The target was the prophage MuSo1 transcriptional regulator, a Cro/CI family protein from an unclassified Marinomonas.

Target sequence: MTLDSNSRDIAMYARGDSMEPTIYSGDSLVIDKTMSSVTSDGGIYVINYDGELFVQRVQKQFHGTVEITSDNKNYGDIVIPSSDLNTLRIIGRVVWSGHPMI

Starting minibinder sequence: MTLKELIELLEEQKRNYPGEFHSIELTNEEIESFQKEVEEEGIDDPILKAPLKTLEEAQKKHPEKEKFKLYFHFFKN

Folding the sequences together gives this model.
């Protein structure tokens, strides 16, 4: 089957406040599933961590370590060493967000 | 506006203005017409469908309003 751009993007809603002020709860998101590898540029990803989905900033660091950060400063950062990466799955990278103004 | 114009606007924002917020305002008639066209043409692009679904949800919550504004941005890759 030949893939097209629609098969690699998905839509979902953000939940929670951990990415404020970048993403608010209830925002609509579009995710590019072809971007399932973390880079050092600090993009925002949908991740599956131990069976639960989260929207977090994810950055590759030295020695294969991955840092998961929240843009909301009230939340702590998580550092995952390369030996524990099997608990983390990258679903895709967030490429668009939007919300209505009433 | 037309659906073609909306598509062109979204593609321009994605290509040329990542990281910058933009807004569009659509009437109830435009939202409903675009959703019908998307369904009839079989368009399954989330970049187009998510804005329209977002506005449709706003319509349901505010049946008294005739126009809805969407604030959005594309993220840098």
């Amino acid at each position: 089957m030949t893939l097209d751009s629609n098969s690699r993007d998905i839509a979902m809603y953000a939940r929670g406040d951990s990415m404020e002020p970048t993403i608010y709860s209830g925002d609509s998101l579009v995710i590019d599933k072809t971007m399932s590898s973390v880079t050092s540029d600090g993009g925002i990803y949908v991740i599956n961590y131990d069976g639960e989905l989260f929207v977090q900033r994810v950055q590759k660091q030295f020695h294969g370590t991955v840092e998961i950060t929240s843009d909301n400063k009230n939340y702590g950062d998580i550092v995952i060493p390369s030996s524990d990466l099997n608990t983390l799955r990258i679903i895709g990278r967030v490429v668009w967000s939007g919300h209505p103004m009433i | 506006m037309t659906l073609k114009e909306l598509i062109e606007l979204l593609e321009e924002q994605k290509r040329n203005y990542p990281g910058e917020f933009h807004s569009i305002e659509l009437t109830n008639e435009e939202i409903e017409s675009f959703q019908k066209e998307v369904e009839e043409e079989g368009i399954d692009d989330p970049i187009l469908k998510a804005p329209l679904k977002t506005l449709e949800e706003a319509q349901k919550k505010h049946p008294e309003k005739e126009k809805f504004k969407l604030y959005f941005h594309f993220f840098k890759n």

Every structure and every effect on binding described here was predicted by computer, not measured.

## Variant 1

The binder first received P46F in helix 3, with K69L and Y71S in strand 2. P46 had rested on target D9 and I10, while K69 and Y71 had formed backbone hydrogen bonds with target M101 and H99, respectively.

The variant's predicted grip was no tighter or looser than before, so the starting sequence remained the working design. F46 lay against target V30, V95 and W96. Both backbone bonds survived, probably because strand pairing depends little on these side chains.

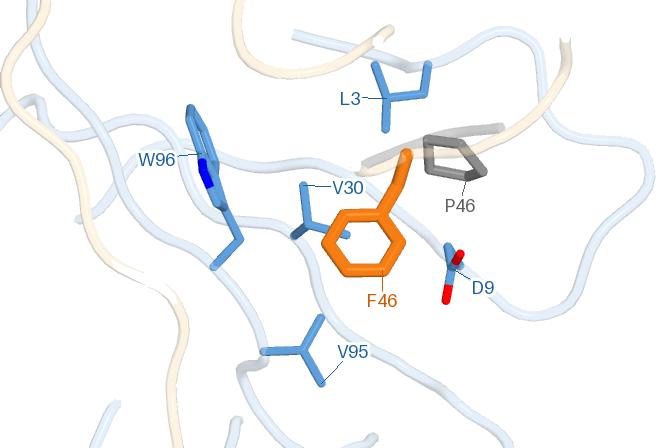
P46F near target D9, V30, V95 and W96, with the old binder laid onto the new pose (old side chain gray, new orange, target residues blue). Each close-up shows one of several predicted models, with close polar atoms joined by dashes; the text follows the consensus of the predictions, so the two can differ.

## Variant 2

A58M and F74T replaced a helix 3 alanine that touched target P100 and a strand 2 phenylalanine that leaned on target W96.

Compared with the working design, the pair produced looser predicted binding and was dropped. M58 additionally reached target I102, but T74 only grazed target V95 and W96. Losing an aromatic partner for the tryptophan may have outweighed the gain.

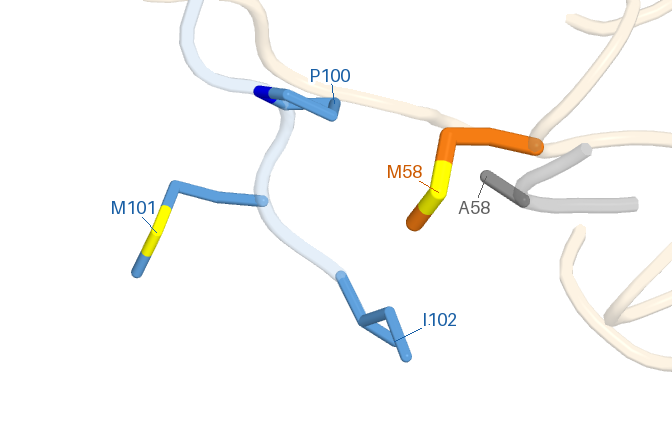
A58M beside target P100, M101 and I102.

## Variant 3

Y71E and F72Y changed neighbors in strand 2. Y71 had lain against target H99 and M101, and F72 against target W96.

This variant was predicted to bind better and became the working design. E71 kept the old contacts and added a side-chain hydrogen bond to target H99, while Y72 stayed on the tryptophan. A long polar side chain may suit the histidine, though neither swap was tested alone.

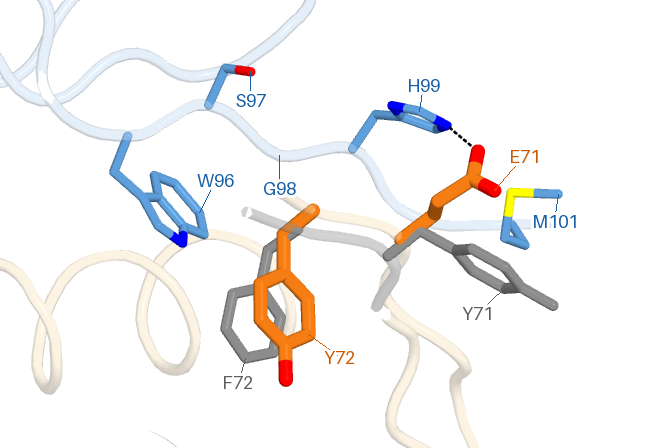
Y71E and F72Y with target W96, H99 and M101.

## Variant 4

F21H in strand 1 came with L70R and E71D in strand 2. F21 had brushed target P21 and T22, L70 had covered target G98 and H99, and E71 had hydrogen-bonded to that histidine.

Modelled binding deteriorated sharply, and the swaps were discarded. The binder could not be placed reliably, so no contacts explained the drop. One possibility was that arginine's charge fitted poorly where leucine had lain close to the target backbone.

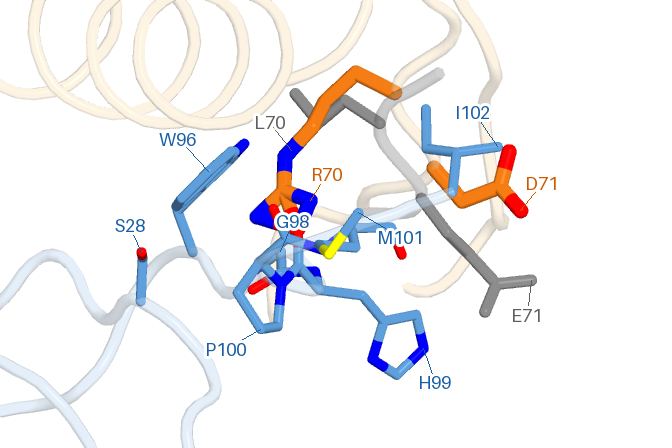
L70R and E71D with target G98, H99, P100 and M101.

## Variant 5

T54Q in helix 3 was paired with E71S. T54 had hydrogen-bonded to target S28 and touched target H99, the partner of binder E71.

Predicted binding worsened, and neither swap was kept. Q54 hydrogen-bonded to target G26 and S28 and reached Y13 and P100. However, S71 made no side-chain bond to target H99, and binder L70 slipped off target G98. Serine's short reach or glutamine's extra bulk could have been responsible.

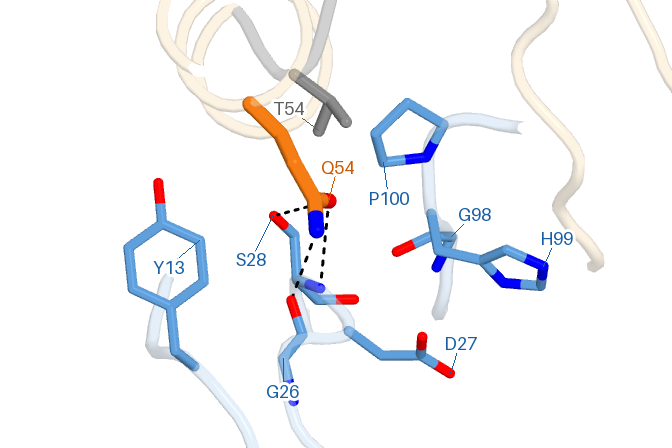
T54Q among target Y13, G26, S28 and P100.

## Variant 6

A50E in helix 3 joined F75Y and N77Q in the binder's terminal loop. A50 had touched target W96, and N77 target M35. F75 had nestled among target T22, I23, I44 and V94 through S97.

The prediction left binding essentially untouched, and the working design stood. Y75 added a hydrogen bond to target S97, and Q77 reached target V95. E50 bonded to target S28 while binder T54 lost its own bond there, so gains and losses may have cancelled.

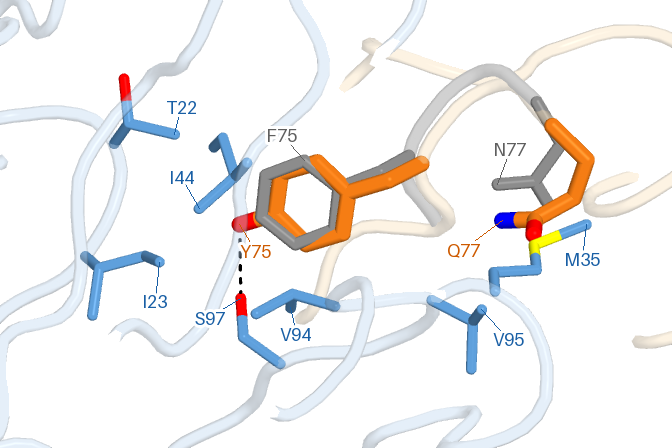
F75Y and N77Q with target T22, M35, I44, V95 and S97.

## Variant 7

F75Y and N77Q were tried again, now with P51S, which replaced a helix 3 proline resting on target W96.

The computed grip was tighter than before, and all three swaps entered the working design. Y75 again bonded to target S97, whereas S51 only skimmed target W96 and Q77 scarcely met target D41 and R93. The tyrosine hydroxyl may have paid off in the absence of A50E, or removing proline may have eased the helix.

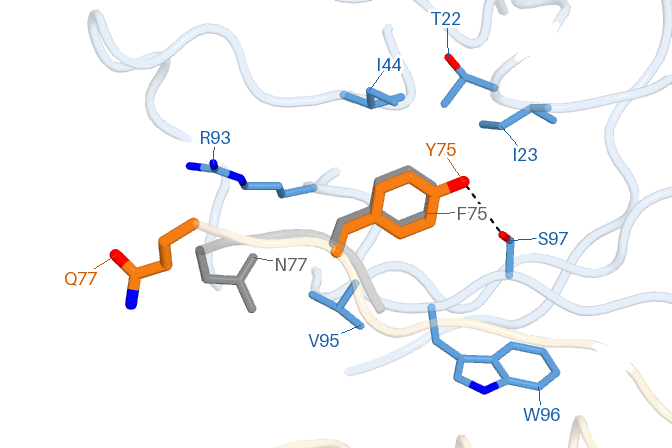
F75Y and N77Q with target I44, R93, V95 and S97.

## Variant 8

E57R in helix 3 accompanied F74Y in strand 2 and K76M in the terminal loop. E57 and K76 had made glancing contact with target Y13 and R93, respectively, and F74 had pressed on target W96.

The swaps produced looser modelled binding than the working design and were set aside. R57 settled against target Y13, while Y74 and M76 kept their predecessors' contacts. These contacts did not explain the decline.

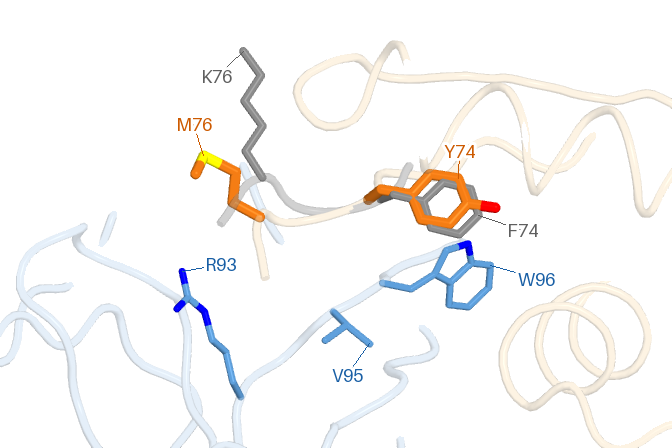
F74Y and K76M beside target R93, V95 and W96.

## Variant 9

L70D and Q77I replaced the strand 2 leucine over target G98 and H99 and the terminal glutamine lying loosely by target D41 and R93.

Against the working design, this variant was expected to bind worse, and it was not kept. I77 met target M35 and V95. D70 hydrogen-bonded to the backbone of target H99 but lost leucine's packing, suggesting that a polar bond could not replace nonpolar cover here.

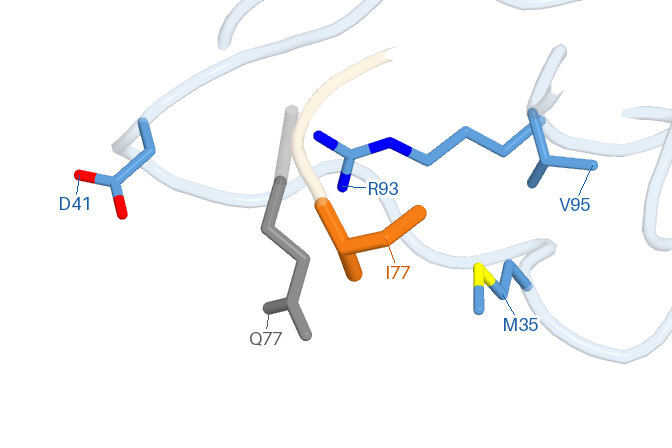
Q77I among target M35, D41, R93 and V95.

## Variant 10

F68L and Y72H in strand 2 were combined with K76R in the terminal loop. Y72 had leaned on target W96, while F68 and K76 had only brushed target I102 and R93.

Predicted binding remained comparable, leaving the working design unchanged. H72 stayed against target W96 and added a hydrogen bond to it, and L68 and R76 remained peripheral. Continued packing on the tryptophan seemed to matter more than the new bond.

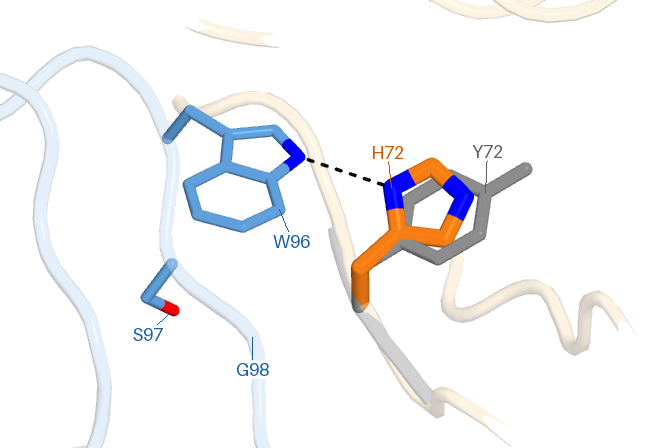
Y72H with target W96, S97 and G98.

## Variant 11

S51N enlarged a helix 3 residue at the edge of target W96. E71D shortened the strand 2 side chain lying along target H99 and M101.

Computed binding worsened, so both were dropped. N51 remained marginal. D71 kept its backbone bond to target H99 but lost both side-chain bonding and packing there. Since the charge was unchanged, insufficient reach was a plausible cause.

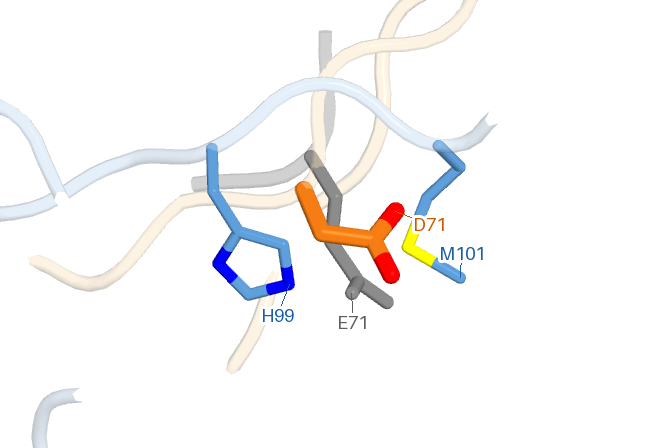
E71D beside target H99 and M101.

## Variant 12

F68L, Y72L and Q77N came next. Of the old residues, only Y72 had made firm contact, with target W96. F68 had skirted target I102, and Q77 target D41 and R93.

Binding appeared unaffected in the prediction, and the working design was retained. L72 still met target W96, implying that a ring was optional, and N77 touched target M35. Binder E71 lost its side-chain bond to target H99, so that bond alone was probably not decisive.

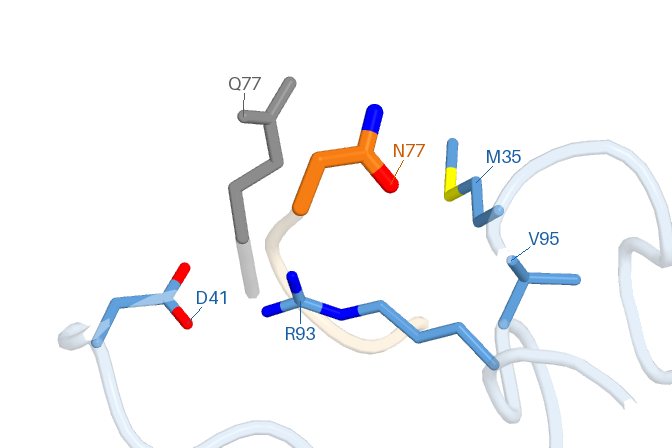
Q77N with target M35, D41, R93 and V95.

## Variant 13

F21S and S23I altered strand 1 residues that had no consistent target contact. P46I replaced the helix 3 proline, which by then sat against target D9 and V30.

The predicted grip tightened, and this variant became the working design. I23 reached target M101, and I46 spread across target D4, S5, N6, D9, A11 and V30. Nearby, binder D44 gained a backbone hydrogen bond to target N6. Broader packing by either isoleucine could have explained the gain.

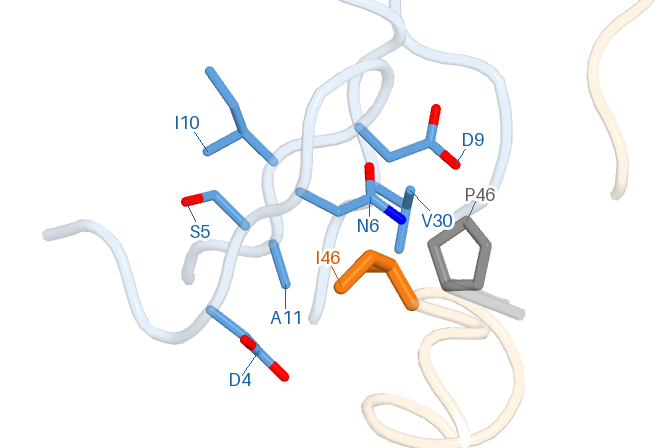
P46I among target D4, S5, N6, D9, A11 and V30.

## Variant 14

E57F changed a helix 3 residue on the fringe of target Y13, and L70K changed the strand 2 leucine covering target G98 and H99.

Relative to the working design, the pair gave much looser predicted binding and was rejected. F57 found no lasting partner, K70 only grazed the target strand, and binder D44 and E71 lost hydrogen bonds to target N6 and H99. As with arginine and aspartate, charge at position 70 was the likeliest cause.

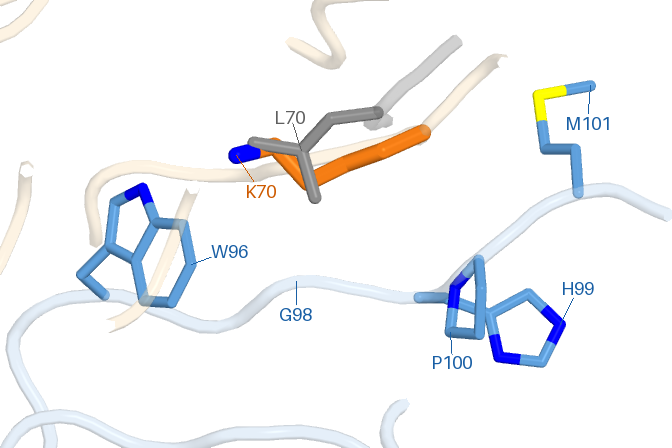
L70K with target W96, G98, H99, P100 and M101.

## Variant 15

E71R, Y72F and Q77N were made together. E71 had bonded to target H99, and Y72 had touched target W96. In this working design, Q77 lay on target M35, R93 and V95 and hydrogen-bonded to R93 and the V94 backbone.

The variant was modelled to bind about equally well and was not adopted. F72 stayed on the tryptophan, and N77 kept only target M35. R71 lost the side-chain bond but still lay along target H99 and M101, suggesting that length mattered more than charge.

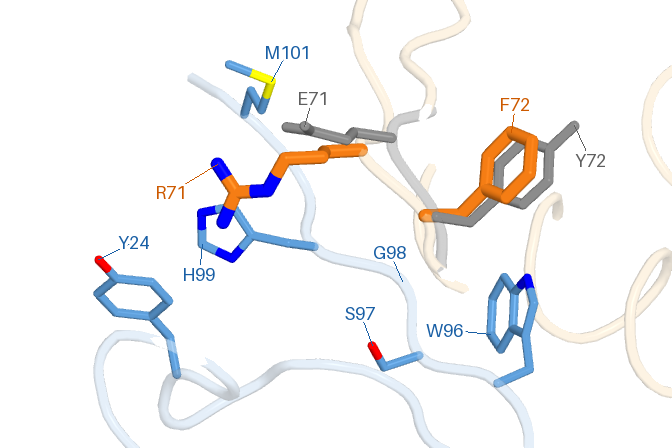
E71R and Y72F with target W96, H99 and M101.

## Variant 16

D44N, in the loop before helix 3, was combined with L70E and Y75Q. D44 had bonded to target N6, and L70 had covered target G98 and H99. Y75 had filled the site formed by target T22, I44 and V94 through S97.

Predicted binding deteriorated greatly, and the swaps were discarded. No dependable bound arrangement emerged to show why. Another charge at position 70 and loss of the ring at 75 were both plausible causes.

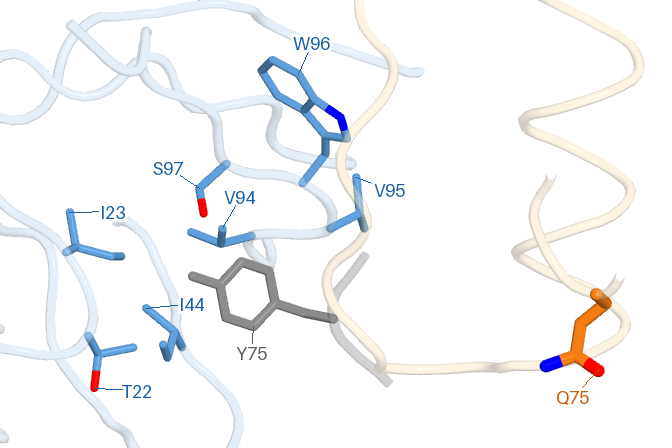
Y75Q near target T22, I44, V95 and S97, with the variant laid onto the earlier design's pose.

## What the predictions favored

Variant 13 was the best design overall, carrying F21S, S23I, P46I, P51S, Y71E, F72Y, F75Y and N77Q. Its interface was modelled with confidence, and its predicted binding was far better than that of the starting design.

Final sequence: MTLKELIELLEEQKRNYPGESHIIELTNEEIESFQKEVEEEGIDDIILKASLKTLEEAQKKHPEKEKFKLEYHFYKQ

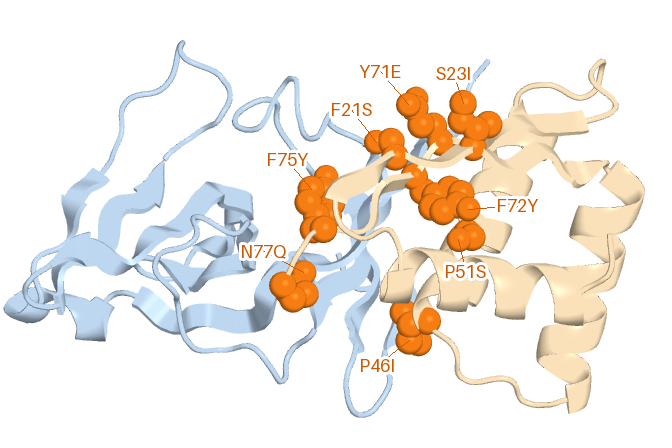
The whole final complex, with the target pale blue, the binder pale orange and side chains that differ from the start as orange spheres.

The predictions favored a binder whose backbone at positions 69, 71, 73 and 75 paired with target M101, H99, S97 and V95. Side-chain preferences were inferences, because swaps always came in groups. They pointed to nonpolar leucine at 70, a long side chain such as glutamate at 71, and phenylalanine at 74 against target W96. Position 75 favored an aromatic ring, with tyrosine also bonding to target S97, while 72 accepted several side chains able to pack against the tryptophan.

Around that strand, the favored design placed isoleucines at 23 and 46 and kept threonine at 54 beside target S28. The changes to avoid were shortening 71, removing the rings at 74 or 75 and, above all, putting a charge of either sign at 70.